The target is a phage transcriptional regulator of the RinA family, from Bacillota.

Target sequence: MKDVIAIIEYCREIPQAIKLNKRVISNLEDMYYLPKGANQLDGMPKAKNHISKLTEDIALNVPDGVSETIRNLNIKNERLDTLYKEILKEIQSLEYREHKVIYDFYLMNYRWEKIARGFYSVRQCKNIRNEALKKLQKKFEDNIYISNYFK

Starting binder sequence: DEEDEEEDETELQRRIRISNLLASLALRKYNKAMDKFNKEPKKARKSGSSSSKTIRILFKEVLQAAKKFVELRPP

Co-folded model of the target and the binder:
Amino acid sequence: MKDVIAIIEYCREIPQAIKLNKRVISNLEDMYYLPKGANQLDGMPKAKNHISKLTEDIALNVPDGVSETIRNLNIKNERLDTLYKEILKEIQSLEYREHKVIYDFYLMNYRWEKIARGFYSVRQCKNIRNEALKKLQKKFEDNIYISNYFK
Amino acid sequence: DEEDEEEDETELQRRIRISNLLASLALRKYNKAMDKFNKEPKKARKSGSSSSKTIRILFKEVLQAAKKFVELRPP
């Protein structure tokens, strides 16, 4: 039960994790593949040889680990995106009320009083949440992608 | 009806918490290294001196922090 909640809360943070990784990728690409700072030749005529030397300087000065780091971040983002979709798919497979309570409470982080406006009571919402969590425990265990990711 | 609870963390909860903590620290180091790197071209222009060795050292610092950030993100 606590692990089911941990997985759902992890899922809530995935969009920001992907965004942060994309920002790191962009910064590394700008720093290593588009040197527009002090190394840019101000006032120099652009020549065929100059363009070739700049491309060669970038290739020679890029550590092998930059390309690998960018690739690993892209792979992690692909895995995060797939995980996000798989967890949401299992949540969406719940009955309507269960799906709505889980989504509103854990993914939207709404307070119980707000969620209960669409239900009879906070107690009803908590009961629905508890039944939903029991169903999700089995669904996450049976989903090979989710279970392998958190193994 | 719920009393004072002792902290009762599962192994998965602990792995996620520790991984997120370490990733946050690595991201902070990455941001500091990026800030240093971004300042060097401007500092060099103002002073009239810049070292490609200094820039390369800062590149390596940024890369190492980014590698650590990648390694510490949760599985």

All structures and binding effects described here were computed, not measured.

The first variant put L63W on the binder, and predicted binding was level with the starting design. Leu63, in the binder's third helix, had rested against the target's Pro63, Gly65 and Val66. Tryptophan kept Gly65 and Val66, traded Pro63 for Tyr32 and hydrogen-bonded to Thr69. The site evidently had room for a large ring, but the exchange brought no net gain, and leucine stayed.

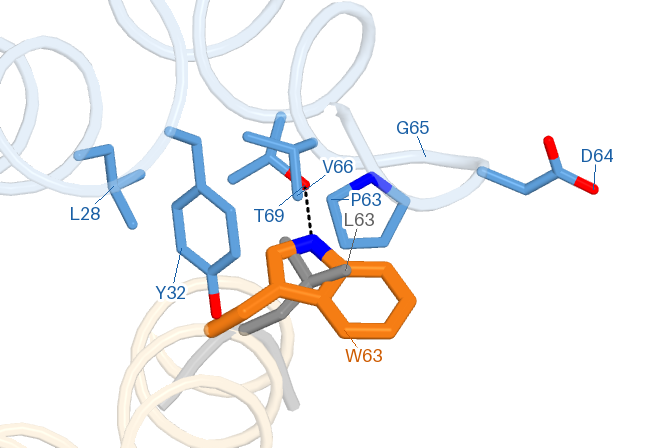
L63W near target Tyr32, Gly65, Val66 and Thr69, with the old side chain gray, the new one orange and target residues blue. These views use one predicted model apiece and draw its polar contacts as dashes; the description keeps to bonds found in a majority of the models.

F59S improved modelled engagement of the target, and this variant became the running best. Phe59, in the same helix, had touched the target's Met31 and Tyr32, with a backbone hydrogen bond to Tyr32. Serine kept all of this, while the pose shifted and the binder's Phe69 reached target Leu20. The ring was therefore dispensable, and removing its bulk may have let the helix seat better.

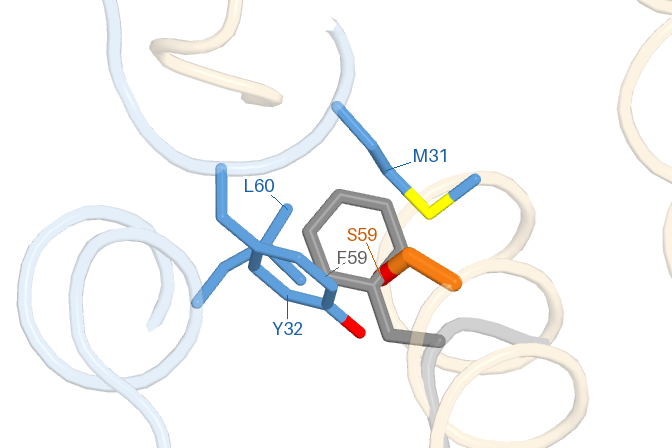
F59S beside target Met31 and Tyr32.

With K60D in place, the binder was predicted to bind far worse than the running best. Lys60 had made a backbone hydrogen bond to the target's Tyr32, whereas aspartate held no steady contact. The pose moved, bringing binder Ile55 against target Leu54. A backbone bond does not require lysine, so I suspect the short, negatively charged side chain unsettled this part of the third helix or its fit to the target.

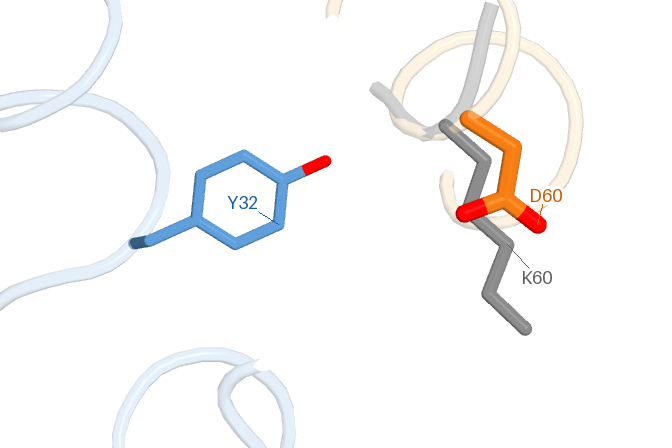
K60D beside target Tyr32.

D4Q came out equivalent to the running best in predicted strength and was not kept. Neither aspartate nor glutamine, in the binder's acidic N-terminal loop, made steady contact with the target, so removing this charge seemed to matter little.

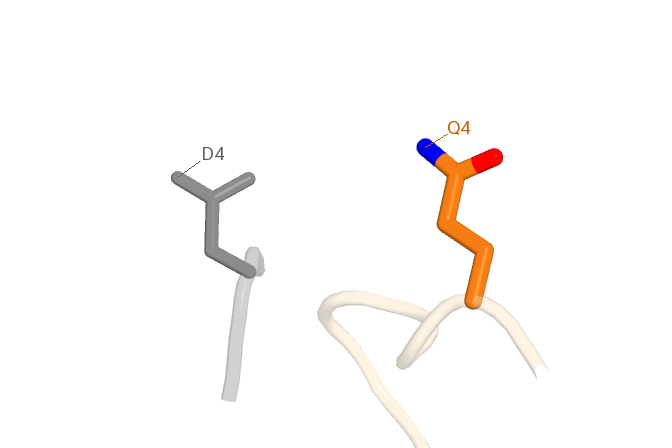
D4Q, with the old binder laid onto the new pose and no target residue near enough to draw.

L63I took predicted binding down from the running best. In the current pose Leu63 lay against the target's Tyr32 and Val66; isoleucine kept only Val66, the pose shifted, and binder Ser59 left target Met31. Isoleucine branches right next to the backbone, which may suit this spot less well than leucine or tryptophan, both of which branch further out.

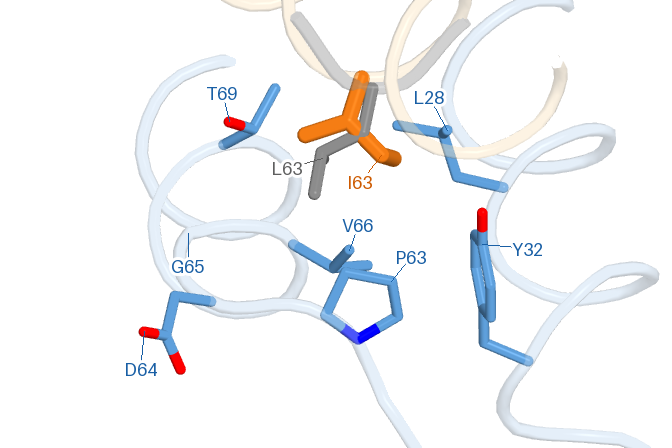
L63I among target Tyr32, Pro63, Val66 and Thr69.

The computed effect of E7K on engagement was negligible, and the running best stood. Like the glutamate it replaced, lysine at this N-terminal loop position had no lasting target contact, which probably explains why even a charge reversal passed unnoticed.

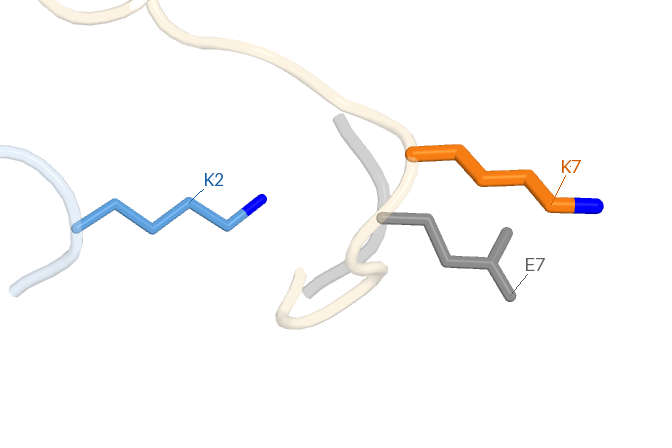
E7K near target Lys2.

Carrying K60L, the binder was expected to bind about as well as the running best, which kept its lysine. Leucine gave up the backbone hydrogen bond to the target's Tyr32 and leaned on its Pro63 instead. That nonpolar contact may have compensated. It also suggested that neither the positive charge nor the bond was essential, and that the trouble with K60D lay in aspartate itself.

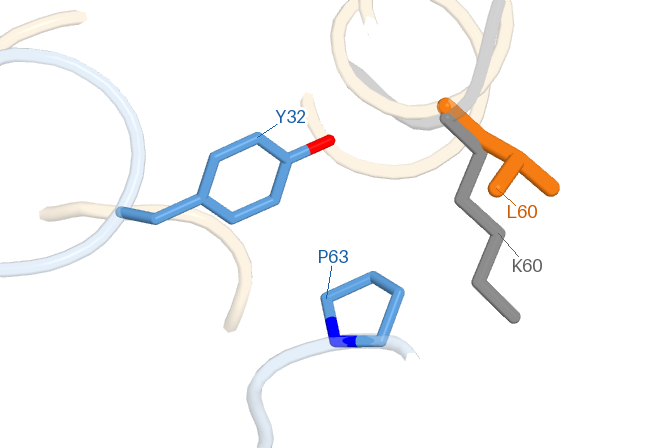
K60L beside target Tyr32 and Pro63.

A66I was far weaker than the running best in the prediction. Ala66, in the binder's third helix, had sat against the target's Leu28. Isoleucine kept that contact and added Val24 and Thr69, but the pose shifted and binder Ser59 lost target Met31. I read this as crowding: where a methyl group already fits, a larger side chain can touch more residues while wedging the helices apart.

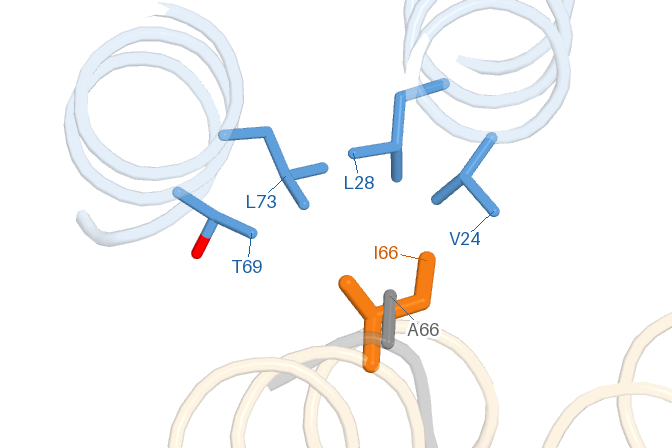
A66I among target Val24, Leu28 and Thr69.

S51M lowered predicted binding relative to the running best. Neither serine nor methionine at this binder loop position touched the target steadily. Elsewhere, the binder's Ser59 gained a hydrogen bond to target Tyr32 and its Leu63 reached target Thr69, so the contacts did not explain the decline.

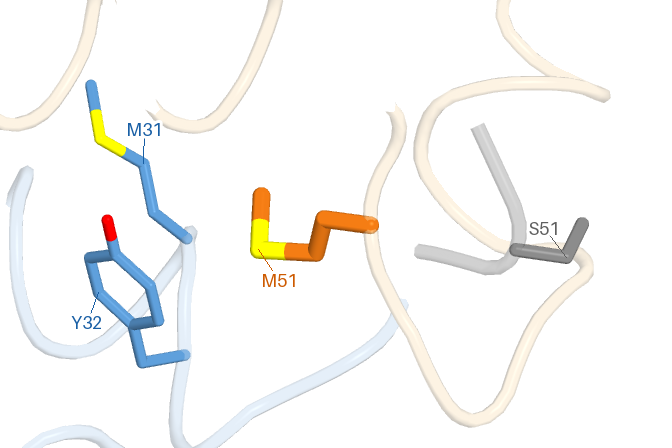
S51M with target Met31 and Tyr32, the old binder laid onto the new pose.

Modelled engagement with E5F was comparable to the running best, and the edit was dropped. Glu5, in the N-terminal loop, had only grazed the target's Lys2, and phenylalanine found no steady partner. At the binder's other end, Pro75 picked up target Tyr10, without evident benefit.

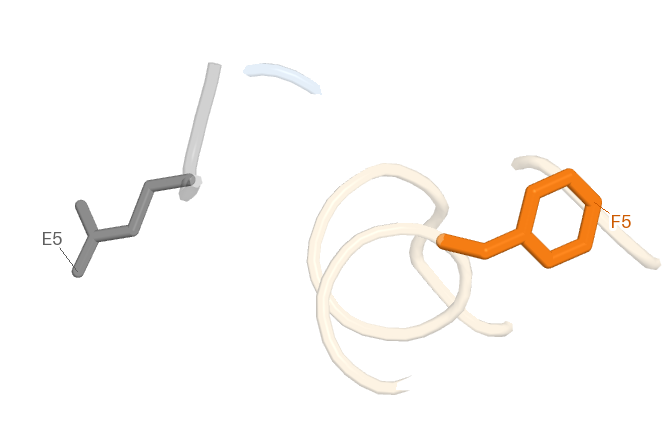
E5F, with the old binder laid onto the new pose and no target residue within drawing range.

With A66M, the binder was predicted to bind much worse than the running best. Methionine lost alanine's contact with the target's Leu28 and reached Val24 and Leu73 instead. Again the pose shifted and binder Ser59 came off target Met31. Since a flexible side chain fared as poorly as a branched one, size was the likely problem at position 66.

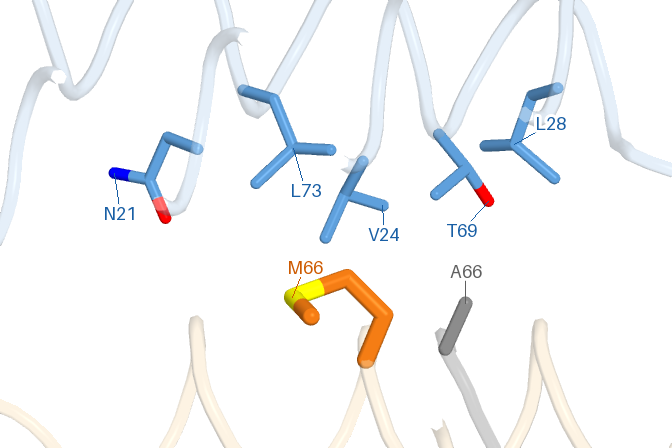
A66M among target Val24, Leu28 and Leu73.

I16R was computed to be weaker than the running best. Ile16, in the binder's first helix, had nestled against the target's Tyr10, and arginine made no steady contact in its place. A compact hydrophobic group probably covers that ring better than a long, charged one that favors water. Binder Ser59 gained a hydrogen bond to target Tyr32, which did not make up the loss.

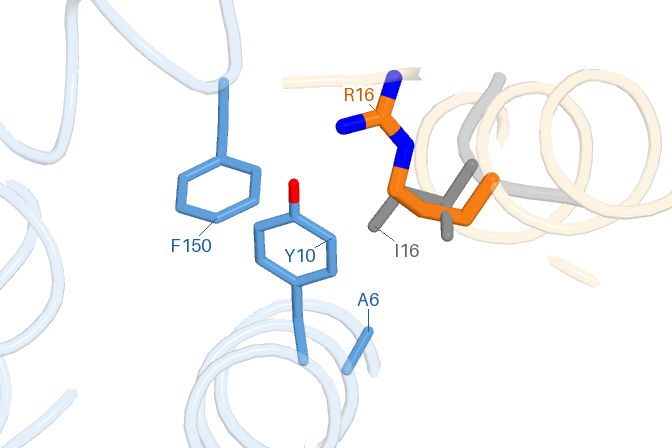
I16R near target Ala6, Tyr10 and Phe150.

F69H sent predicted binding far below the running best. Phe69, in the binder's third helix, had lain against the target's Leu20. With histidine the complex could not be placed with confidence, so there were no new contacts to interpret. The smaller, more polar ring may have offered too little nonpolar surface for this patch.

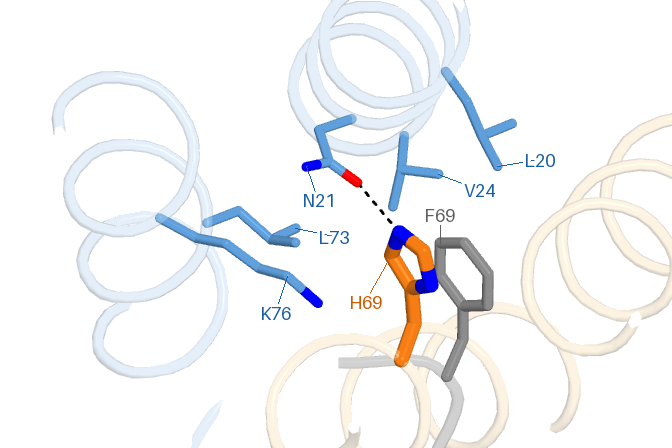
F69H near target Leu20, Asn21, Val24 and Leu73.

S51Y reduced modelled engagement relative to the running best. Tyrosine, like the loop serine before it, had no steady target contact. The pose shifted, and the binder's Ile55, Arg56 and Phe69 met the target's Ile58, Asn61 and Val24, respectively. Those additions did not account for the drop, although with S51M they hinted that this loop preferred a small, polar residue.

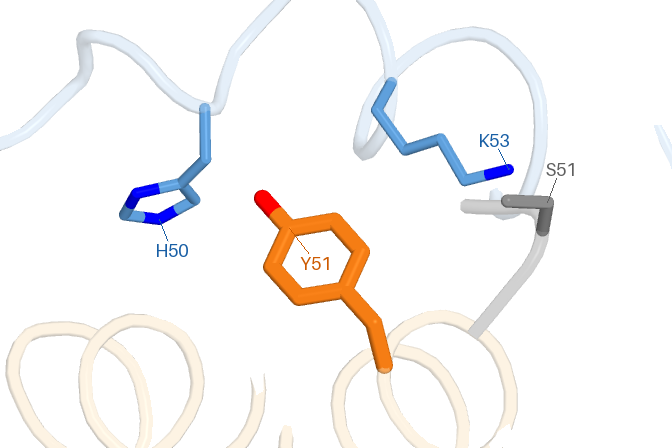
S51Y with target His50 and Lys53, the old binder laid onto the new pose.

With E6W, the binder was expected to bind much as the running best did, so glutamate stayed. Glu6 had just brushed the target's Lys2, and tryptophan settled on nothing. As at position 5, an aromatic ring in this loop apparently had no surface to bury itself against.

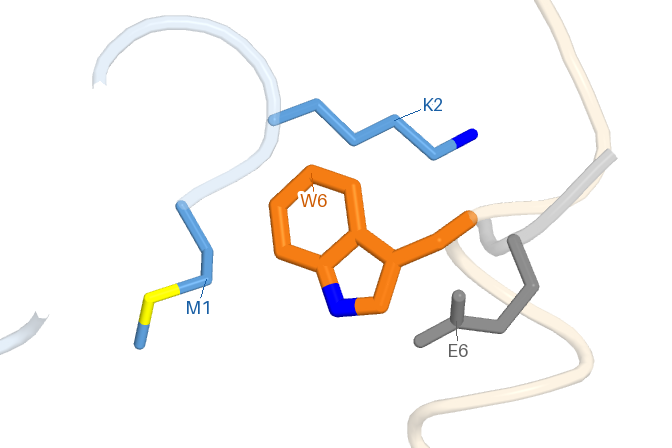
E6W near target Met1 and Lys2.

L63F matched the running best in predicted strength and was not adopted. Phenylalanine kept leucine's contact with the target's Val66 and exchanged Tyr32 for Pro63 and Gly65. Binder Ser59 gained a hydrogen bond to target Tyr32 but lost Met31, so losing that contact was not always costly. Like tryptophan, the ring fitted without helping, consistent with isoleucine's difficulty being one of shape.

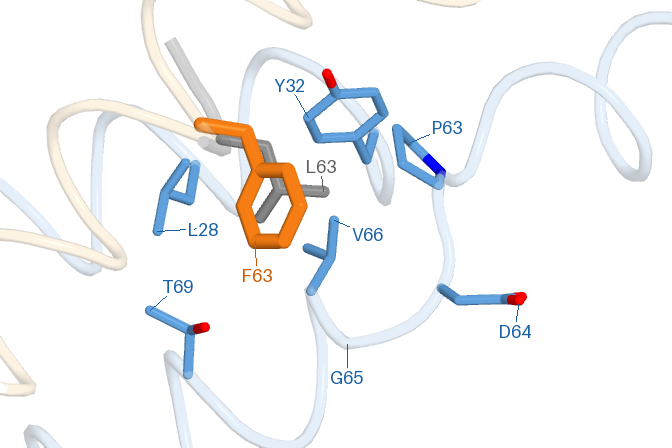
L63F among target Tyr32, Pro63, Gly65 and Val66.

F69Y raised predicted binding over the running best and was carried forward. Where phenylalanine had touched the target's Leu20, tyrosine lay against Asn21 and Leu73 and hydrogen-bonded to Asn21. Binder Val70 also reached target Asn72, binder Leu72 made a backbone hydrogen bond to target Lys76, and binder Ser59 added a hydrogen bond to target Tyr32. Unlike histidine, tyrosine preserved the six-membered ring while placing a polar group at its tip, which plausibly suited a site offering both a leucine and an amide.

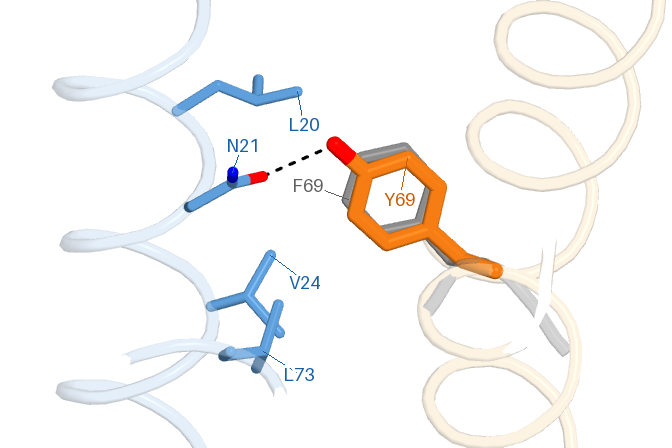
F69Y among target Leu20, Asn21, Val24 and Leu73.

The best design overall combined F59S and F69Y. It was predicted to bind far better than the starting design, with a confidently modelled interface.

Final binder sequence: DEEDEEEDETELQRRIRISNLLASLALRKYNKAMDKFNKEPKKARKSGSSSSKTIRILSKEVLQAAKKYVELRPP

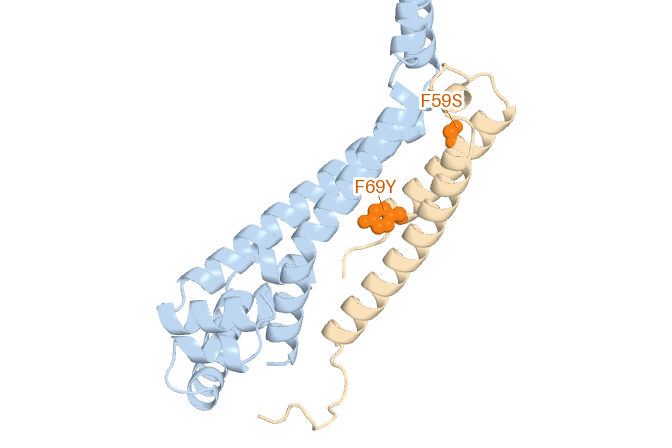
The final complex, with the target pale blue, the binder pale orange and the side chains changed by F59S and F69Y as orange spheres.

For this target, the predictions favored a closely fitting third helix on the binder. They preferred serine to phenylalanine at 59, by the target's Met31 and Tyr32; alanine at 66, facing its Leu28; and tyrosine at 69, pairing with its Asn21 and Leu73. Binder position 63, over target Val66, accepted leucine or a large aromatic ring, and position 60 accepted lysine or leucine. In the first helix, hydrophobic isoleucine was favored at 16, against target Ala6 and Tyr10.

Other binder residues carried the modelled interface but were never varied. Asp8, Thr10, Leu12, Gln13 and Arg15 engaged the target's two ends, around Lys2, Asp3 and Phe150. Tyr30, Met34, Phe37 and Val62 covered the target helix bearing Val24, Asn27 and Met31, while Pro74 and Pro75 met target Tyr149.

The predictions argued against arginine at binder position 16, bulk at 51 or 66, aspartate at 60, isoleucine at 63 and histidine at 69, and were indifferent to the edits at 4 through 7. They favored preserving a snug fit over simply adding contacts, with a polar group where the target offered it a partner.